Substitutions in a Minibinder Against a GST N-Terminal Domain-Containing Protein

The binder covered a surface of helices and loops on a GST N-terminal domain-containing protein from Alphaproteobacteria, where charged side chains lay among aromatic and aliphatic ones. The 84-residue minibinder met this surface mainly through its second and third helices and the loop between them.

Target sequence: MRARLSIYYSKKSCEIREISLKNKPLQFIELSPKGTVPVLEINGSHLIDESIDIVKWFLSKNDPHQLLLPCQEDNIEELIFLIDKDFKYHLDRYKYSSQHDISKKISHRDEAVKIVECIENKISESGYIFGNKISIYEICILPFIRQFRIADPIWFDKEFQCVKLKAILHEFINTEAFKVTMKKYKEWKSETDSAQYFPEI

Starting binder, the first lead: SDPDLTPEEELVRIQREAFAEYRANGGSPDDLDEFYGLAFDFDSSRHPDPGDGYDDDQDEAMREAFEDFMKLVKTDEELRAFFQ

Backbone model:
């Protein structure tokens, strides 16, 4: 999601290959021994395999919506650590691994809440983390906040108290950027498949 | 991932690495869910980069990964003996 949002907001396009994570194509494994998605290949010689690095690369090429304007390197690195390490640890255990003990599932949800409350407290009166419009900060967090809602939508909508984050998420899921980003593509299996492009041509 | 291993052999390797880490950190035989969380962290081949989020297809793939690890716990002699 982060990578596609950055392509959309940068007014760029690329060839897109959606793969099976269960049955990864051999060409993908040969390209990226790390074996994770997303991966960006540039001109056959440069590989970017972290979503935040893909985001920075596209926005550095063209940023007509000024998503980078509020960016301070220390602030974005702190946010990435908080979300990609601390929040993700609890989110995955809340959603997937805590299947036998409901109290552990709820404990991980509670820890995830504490982390996003820190983010909620940073949201300005203007409605976004560092201003009055979407920026790189929202692009980094909204994919994870959306997944937090999907884990238990009833609890999230009725009990979760971070009202500013909930408002940002609700506005975001109704944007054209979100709709374009959520487009599903035909699974890519081999080089004989027809090329597909994001955004859709 | 290792191209010389089958997908099943790769899962066994990952699970044994996670089990070694779990035991080294004093992991309890009574806490299967903590072990599954650790094993899932080791299986980078089956889930997206942390910052990409998950769609419905990726969410299903992650649930299948947990099911595959649960089967291995039931069939692996050492793991089954420890978590009994």
């Amino acid at each position: 999601m982060r990578a596609r949002l950055s392509i959309y907001y940068s007014k760029k396009s690329c060839e897109i290959r959606e793969i099976s994570l269960k049955n990864k194509p051999l060409q993908f494994i040969e390209l990226s021994p790390k074996g994770t998605v997303p991966v960006l290949e540039i001109n056959g010689s440069h590989l970017i395999d972290e979503s935040i690095d893909i985001v920075k690369w596209f926005l550095s090429k063209n940023d007509p919506h000024q998503l980078l304007l509020p960016c301070q390197e220390d602030n974005i690195e702190e946010l990435i650590f908080l979300i990609d390490k601390d929040f993700k640890y609890h989110l995955d255990r809340y959603k997937y691994s805590s299947q036998h003990d409901i109290s552990k599932k709820i404990s991980h949800r509670d820890e995830a809440v504490k982390i996003v409350e820190c983010i909620e407290n940073k949201i300005s009166e203007s409605g976004y983390i560092f201003g009055n419009k979407i920026s790189i900060y929202e692009i980094c967090i909204l994919p994870f906040i959306r997944q937090f809602r999907i884990a238990d939508p009833i609890w999230f909508d009725k009990e979760f108290q971070c009202v500013k984050l909930k408002a940002i998420l609700h506005e975001f899921i109704n944007t054209e950027a979100f709709k374009v980003t959520m487009k599903k593509y035909k699974e890519w299996k081999s080089e004989t498949d027809s090329a597909q492009y994001f955004p859709e041509i | 991932s290792d191209p010389d291993l089958t997908p099943e052999e790769e899962l066994v390797r990952i699970q044994r690495e996670a089990f070694a880490e779990y035991r080294a950190n004093g992991g309890s035989p009574d806490d299967l869910d903590e072990f599954y969380g650790l094993a899932f962290d080791f299986d980078s081949s089956r889930h997206p980069d942390p910052g990409d989020g998950y769609d419905d297809d990726q969410d299903e793939a992650m649930r299948e990964a947990f099911e595959d690890f649960m089967k291995l716990v039931k069939t692996d002699e050492e793991l089954r003996a420890f978590f009994q």

All structures and effects on binding were computed, not measured, with each verdict resting on a prediction of the interface.

(1) D49G, in the binder's connecting loop, left the modelled interface about as good as before. The aspartate had touched target Pro38 and hydrogen-bonded to target Ser51, but lay near the like charge of target Glu50. Glycine kept only the backbone hydrogen bond to target Val37. Relief of repulsion, with small gains nearby, may have offset the losses. The start remained the current lead.

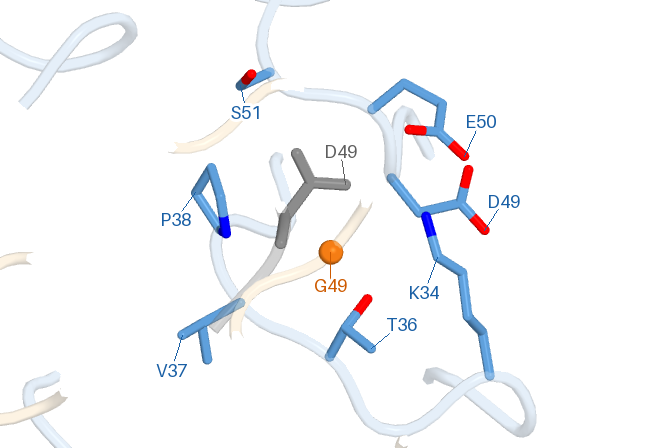
D49G, with the old side chain gray, the new residue orange, and target residues including Val37, Glu50 and Ser51 blue. Throughout, dashed lines are the polar contacts of just the one model drawn; the discussion ignores those that don't recur across predictions.

(2) R63A, in helix 3, was expected to hurt binding. The arginine had rested against target Tyr96, and the mutant could not be placed reliably. Alanine was probably too short to cover the ring, and it was not kept.

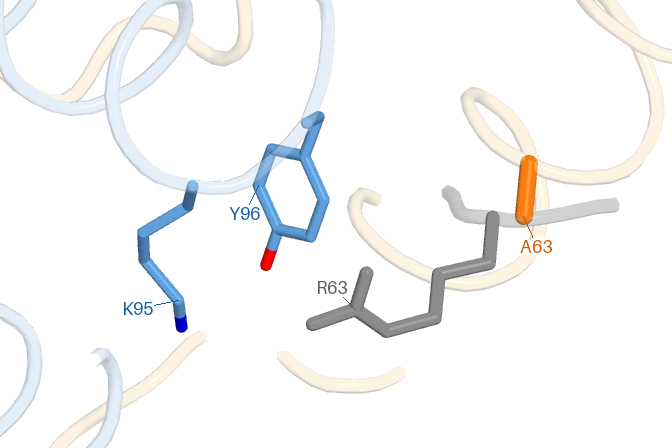
R63A superimposed on the earlier pose, beside target Lys95 and Tyr96.

(3) With D49V, the modelled interface deteriorated, and the substitution was dropped. No dependable pose emerged. Since glycine had been tolerated, losing the carboxylate was an unlikely sole cause; branched valine may have hindered the loop's backbone pairing with target Val37.

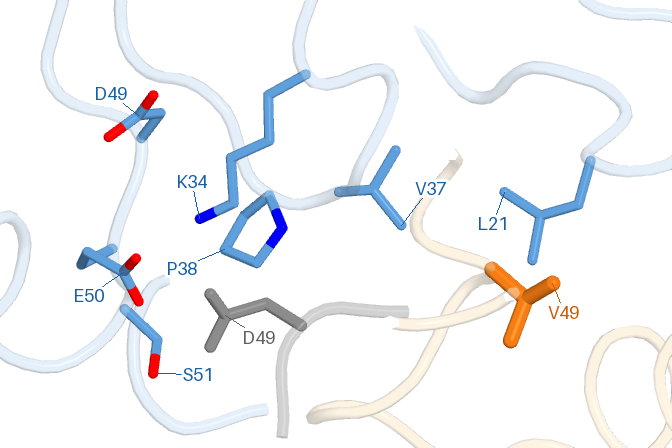
D49V superimposed on the earlier pose, near target Val37, Pro38 and Ser51.

(4) F40L, in helix 2, improved the modelled interface and became the current lead. Both side chains lay against target Tyr96, but the smaller leucine may have let the binder settle more comfortably. Elsewhere, binder Tyr54 reached target Leu91, and the backbone of binder Gly51 replaced binder Asp49 in hydrogen-bonding to target Ser51.

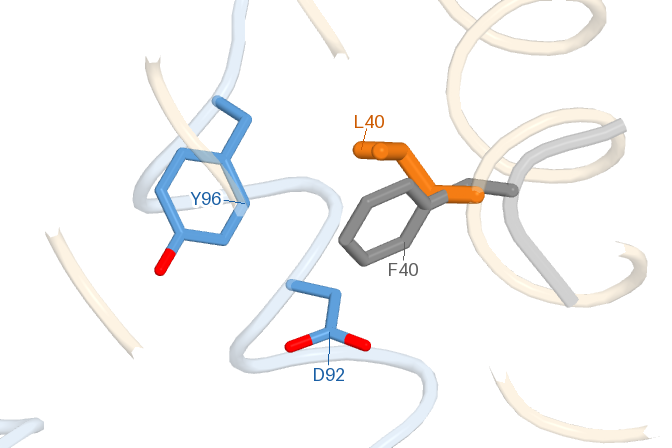
F40L beside target Asp92 and Tyr96.

(5) D59E, in helix 3, was expected to hurt badly and was discarded. The aspartate had formed a salt bridge with target Lys95 and a hydrogen bond with target Tyr96, whereas the mutant had no trustworthy placement. Glutamate preserved the charge, so its extra methylene group probably upset the geometry.

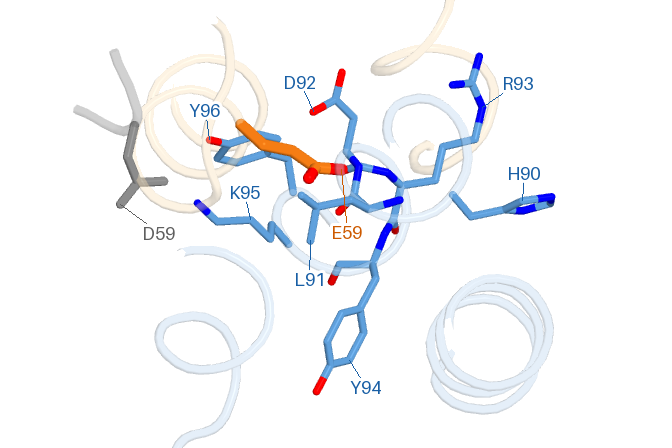
D59E overlaid on the earlier pose, with target residues including Lys95 and Tyr96.

(6) E34N/Y54T/Q58M caused a sharp deterioration of the modelled interface, leaving the current lead in place. In helix 2, Glu34 had hydrogen-bonded to target Tyr89 and paired with target Arg93. The loop's Tyr54 had nestled among target Lys88, Leu91, Phe144 and Gln147 and hydrogen-bonded to target Asp92, while Gln58 in helix 3 hardly reached the target. The mutant's pose was uncertain, and this comparison alone could not apportion the damage.

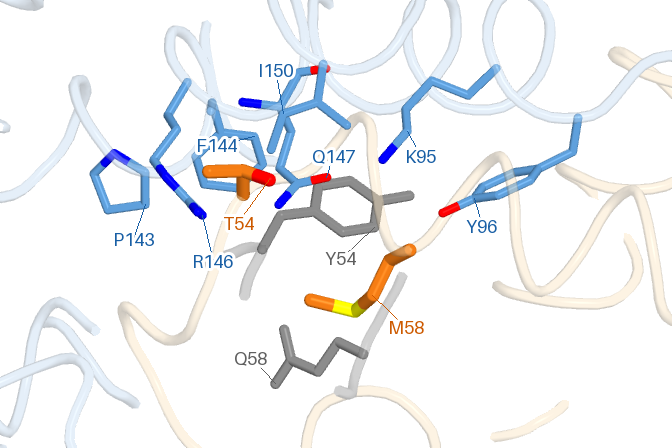
Y54T and Q58M overlaid on the earlier pose, near target Tyr96, Phe144 and Gln147.

(7) D43Y/F66L/D68Y was expected to help, and all three substitutions joined the current lead. In helix 3, Phe66 had touched target Tyr96, Ser97 and Ser98, while leucine kept only the tyrosine contact. Neither Tyr43 in helix 2 nor Tyr68 in helix 3 engaged the target consistently. The contacts did not explain the gain, and no single substitution could be credited.

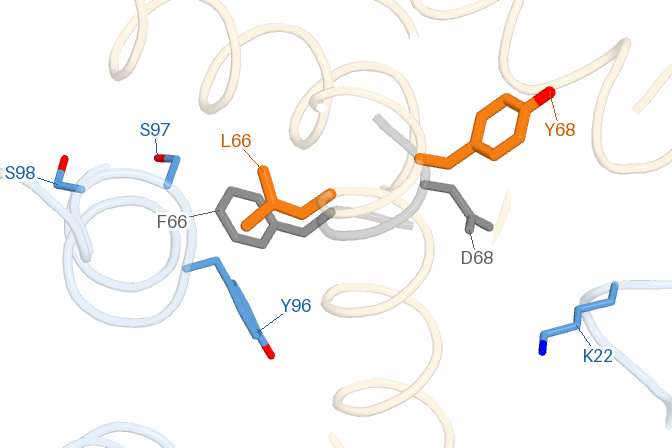
F66L and D68Y with target Lys22, Tyr96, Ser97 and Ser98.

(8) G53A, in the loop, made little predicted difference and was not adopted. Glycine had grazed target Pro143 and Phe144, and alanine grazed only the proline, suggesting that its methyl group found little to grip.

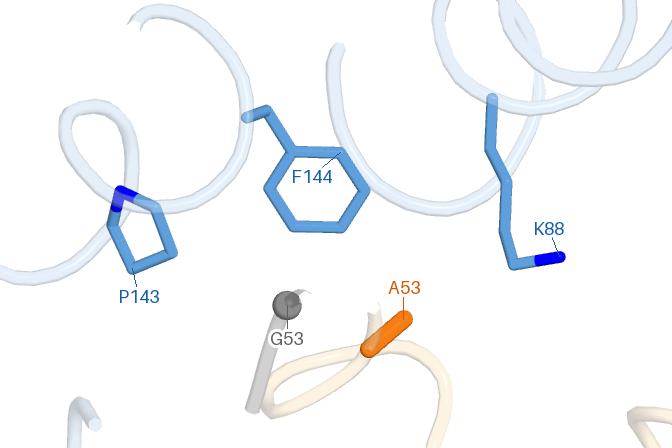
G53A near target Lys88, Pro143 and Phe144.

(9) The modelled interface held level with the loop substitutions D30E/G51D/Y54T, and the current lead stood. Binder position 30 made no lasting contact either way. Position 51 traded backbone hydrogen bonds to target Arg2 and Ser51 for one to target Met1, and now also leaned on target Met1 and Pro143. Threonine gave up the packing and hydrogen bonds of binder Tyr54, so gains and losses may have cancelled.

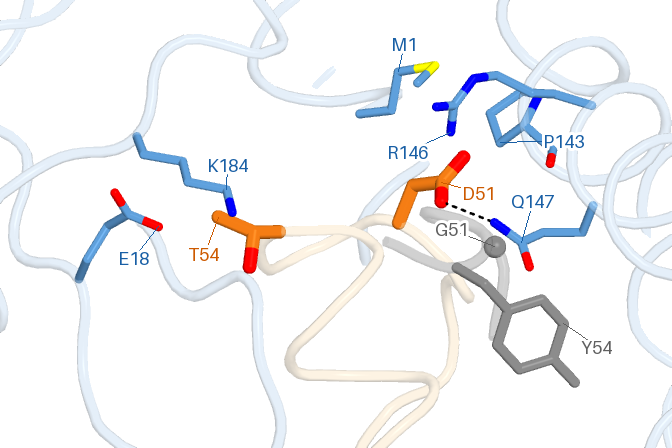
Y54T and G51D, with the old binder laid onto the new pose, near target Met1, Glu18 and Pro143.

(10) Y54H was expected neither to help nor to hurt, and was not retained. Histidine left the tyrosine's site around target Lys88 and Asp92, instead hydrogen-bonding to target Arg4 and Glu18 and touching target Lys184. The loop apparently had an alternative set of partners.

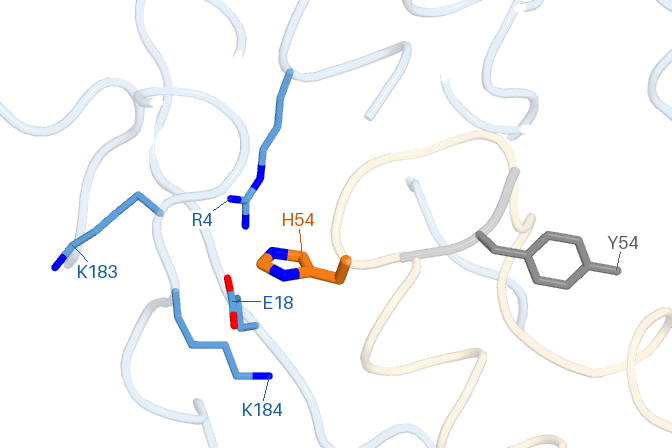
Y54H, with the old binder laid onto the new pose, near target Arg4, Glu18 and Lys184.

(11) E34M, in helix 2, made the modelled interface deteriorate severely and was rejected. Uncharged methionine could not replace the glutamate's salt bridge to target Arg93, and no reliable pose was found. A need for negative charge here would also fit mutant 6, which carried neutral asparagine.

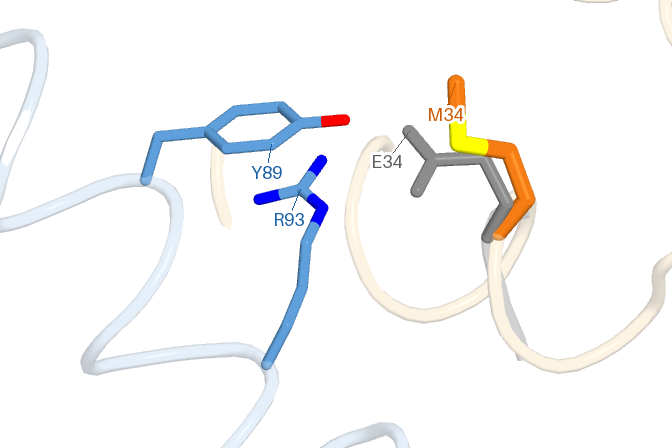
E34M superimposed on the earlier pose, beside target Tyr89 and Arg93.

(12) P48F, at the start of the loop, improved the modelled interface greatly and entered the current lead. Proline had only brushed target Val37, whereas phenylalanine lay against both target Leu21 and Val37, probably burying nonpolar surface that proline could not reach. Next door, binder Asp49 gained contact with target Glu50 and a hydrogen bond to target Ser51.

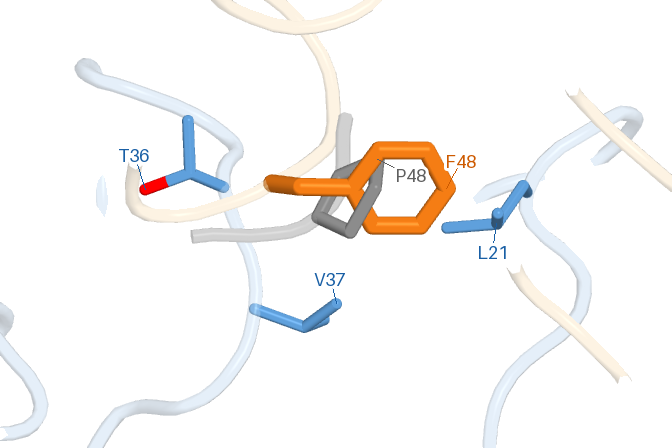
P48F with target Leu21, Thr36 and Val37.

(13) M70Q, in helix 3, left predicted binding about the same and was not carried forward. Both side chains merely skimmed target His100, consistent with a peripheral position that could accept a polar group.

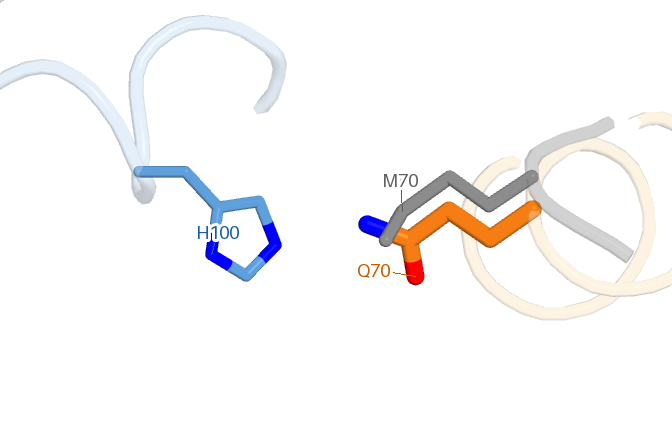
M70Q beside target His100.

(14) Y36R/L40Y/P50S was expected to hurt considerably and was set aside. Position 36 in helix 2 and position 50 in the loop made only glancing contacts before and after. Binder Tyr40 stayed against target Tyr96 and added a hydrogen bond to its backbone, but binder Glu34 lost its links to target Tyr89 and Arg93. That indirect loss may have caused the decline, although the responsible substitution was not isolated.

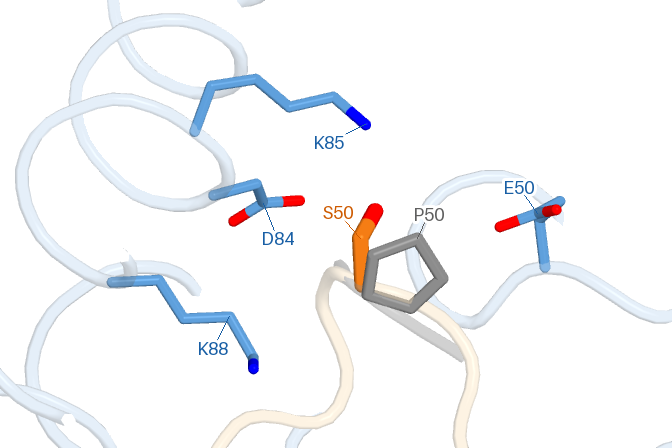
P50S near target Glu50, Asp84, Lys85 and Lys88.

(15) Under D49G/G51A/Y54D, all in the loop, the modelled interface deteriorated, and the current lead was kept. Glycine preserved the backbone bond to target Val37 but lost the aspartate's salt bridge to target Lys34 and hydrogen bonds to target Ser51. Binder position 51 stayed marginal, and Asp54 retained only the contact with target Gln147. Binder Asp49 was better connected than in the starting design, so removing it may have cost more than in mutant 1, though the other substitutions could have contributed.

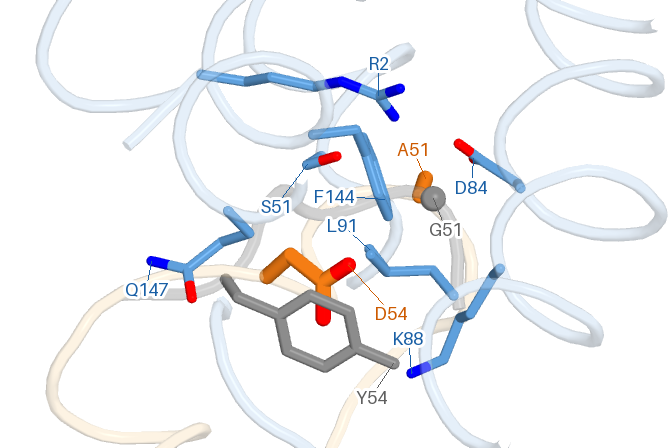
Y54D and G51A with target residues including Ser51, Lys88 and Gln147.

(16) Y54D alone was predicted to be roughly neutral and did not displace the current lead. Aspartate lost the tyrosine's contacts with target Lys88, Leu91 and Asp92, but touched target Pro143 and Gln147 and hydrogen-bonded to the backbone of target Phe144. The decline in mutant 15 therefore seemed to involve its other substitutions or their combination with this one.

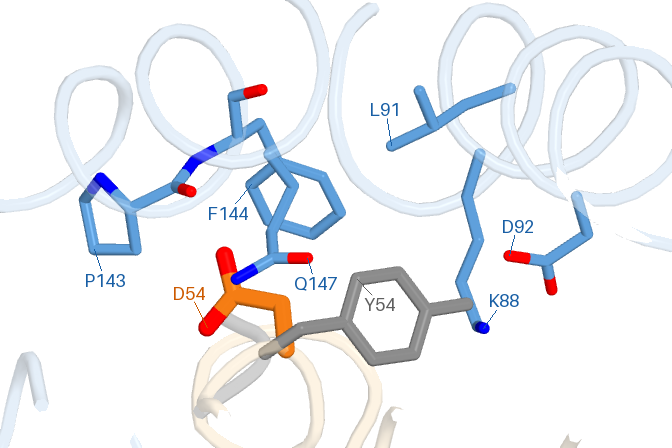
Y54D with target residues including Asp92, Pro143, Phe144 and Gln147.

(17) D56E, in helix 3, had no appreciable predicted effect and was left out. Aspartate had scarcely reached target Arg146, and glutamate found no stable partner. Some packing elsewhere lapsed, including that of binder Phe48 against target Val37, without evident cost.

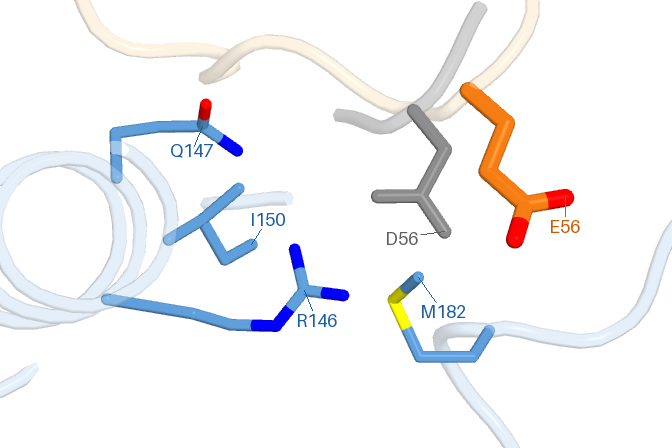
D56E near target Arg146, Gln147, Ile150 and Met182.

The best design overall was mutant 12, which carried F40L/D43Y/P48F/F66L/D68Y relative to the start. Its interface was modelled with confidence, and its predicted binding was far better than that of the starting binder.

Final sequence: SDPDLTPEEELVRIQREAFAEYRANGGSPDDLDEFYGLALDFYSSRHFDPGDGYDDDQDEAMREALEYFMKLVKTDEELRAFFQ

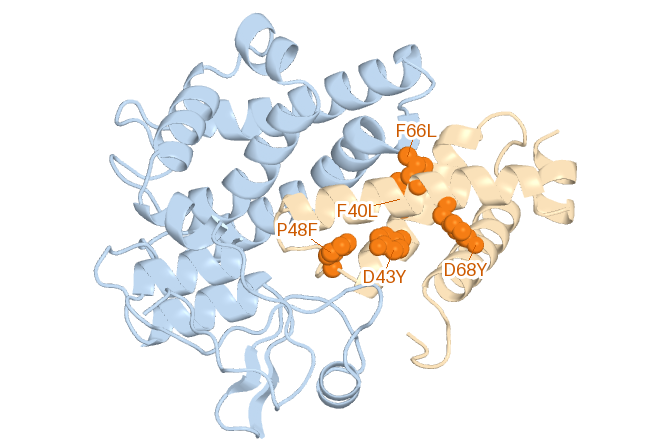
The final complex, with the target pale blue, the binder pale orange, and side chains that differ from the start as orange spheres.

The predictions favored a binder that combined nonpolar packing with accurately placed acids. The largest gain came from an aromatic side chain at binder position 48, against target Leu21 and Val37. Target Tyr96 was surrounded by binder Leu40, Met62, Arg63 and Leu66, with leucine preferred to phenylalanine at 40 and the long arginine preferred to alanine at 63. Binder Glu34 supplied the negative charge facing target Arg93, and the short Asp59 supplied the one facing target Lys95. In the best design, binder Asp49 engaged target Lys34 and Ser51 while its backbone paired with target Val37.

The same predictions argued against neutralizing binder position 34, lengthening the acid at 59, truncating 63 or placing valine at 49. Binder positions 53, 56 and 70 tolerated the substitutions tried, and position 54 accepted histidine or aspartate despite the tyrosine's extensive contacts, apparently because those residues found other partners.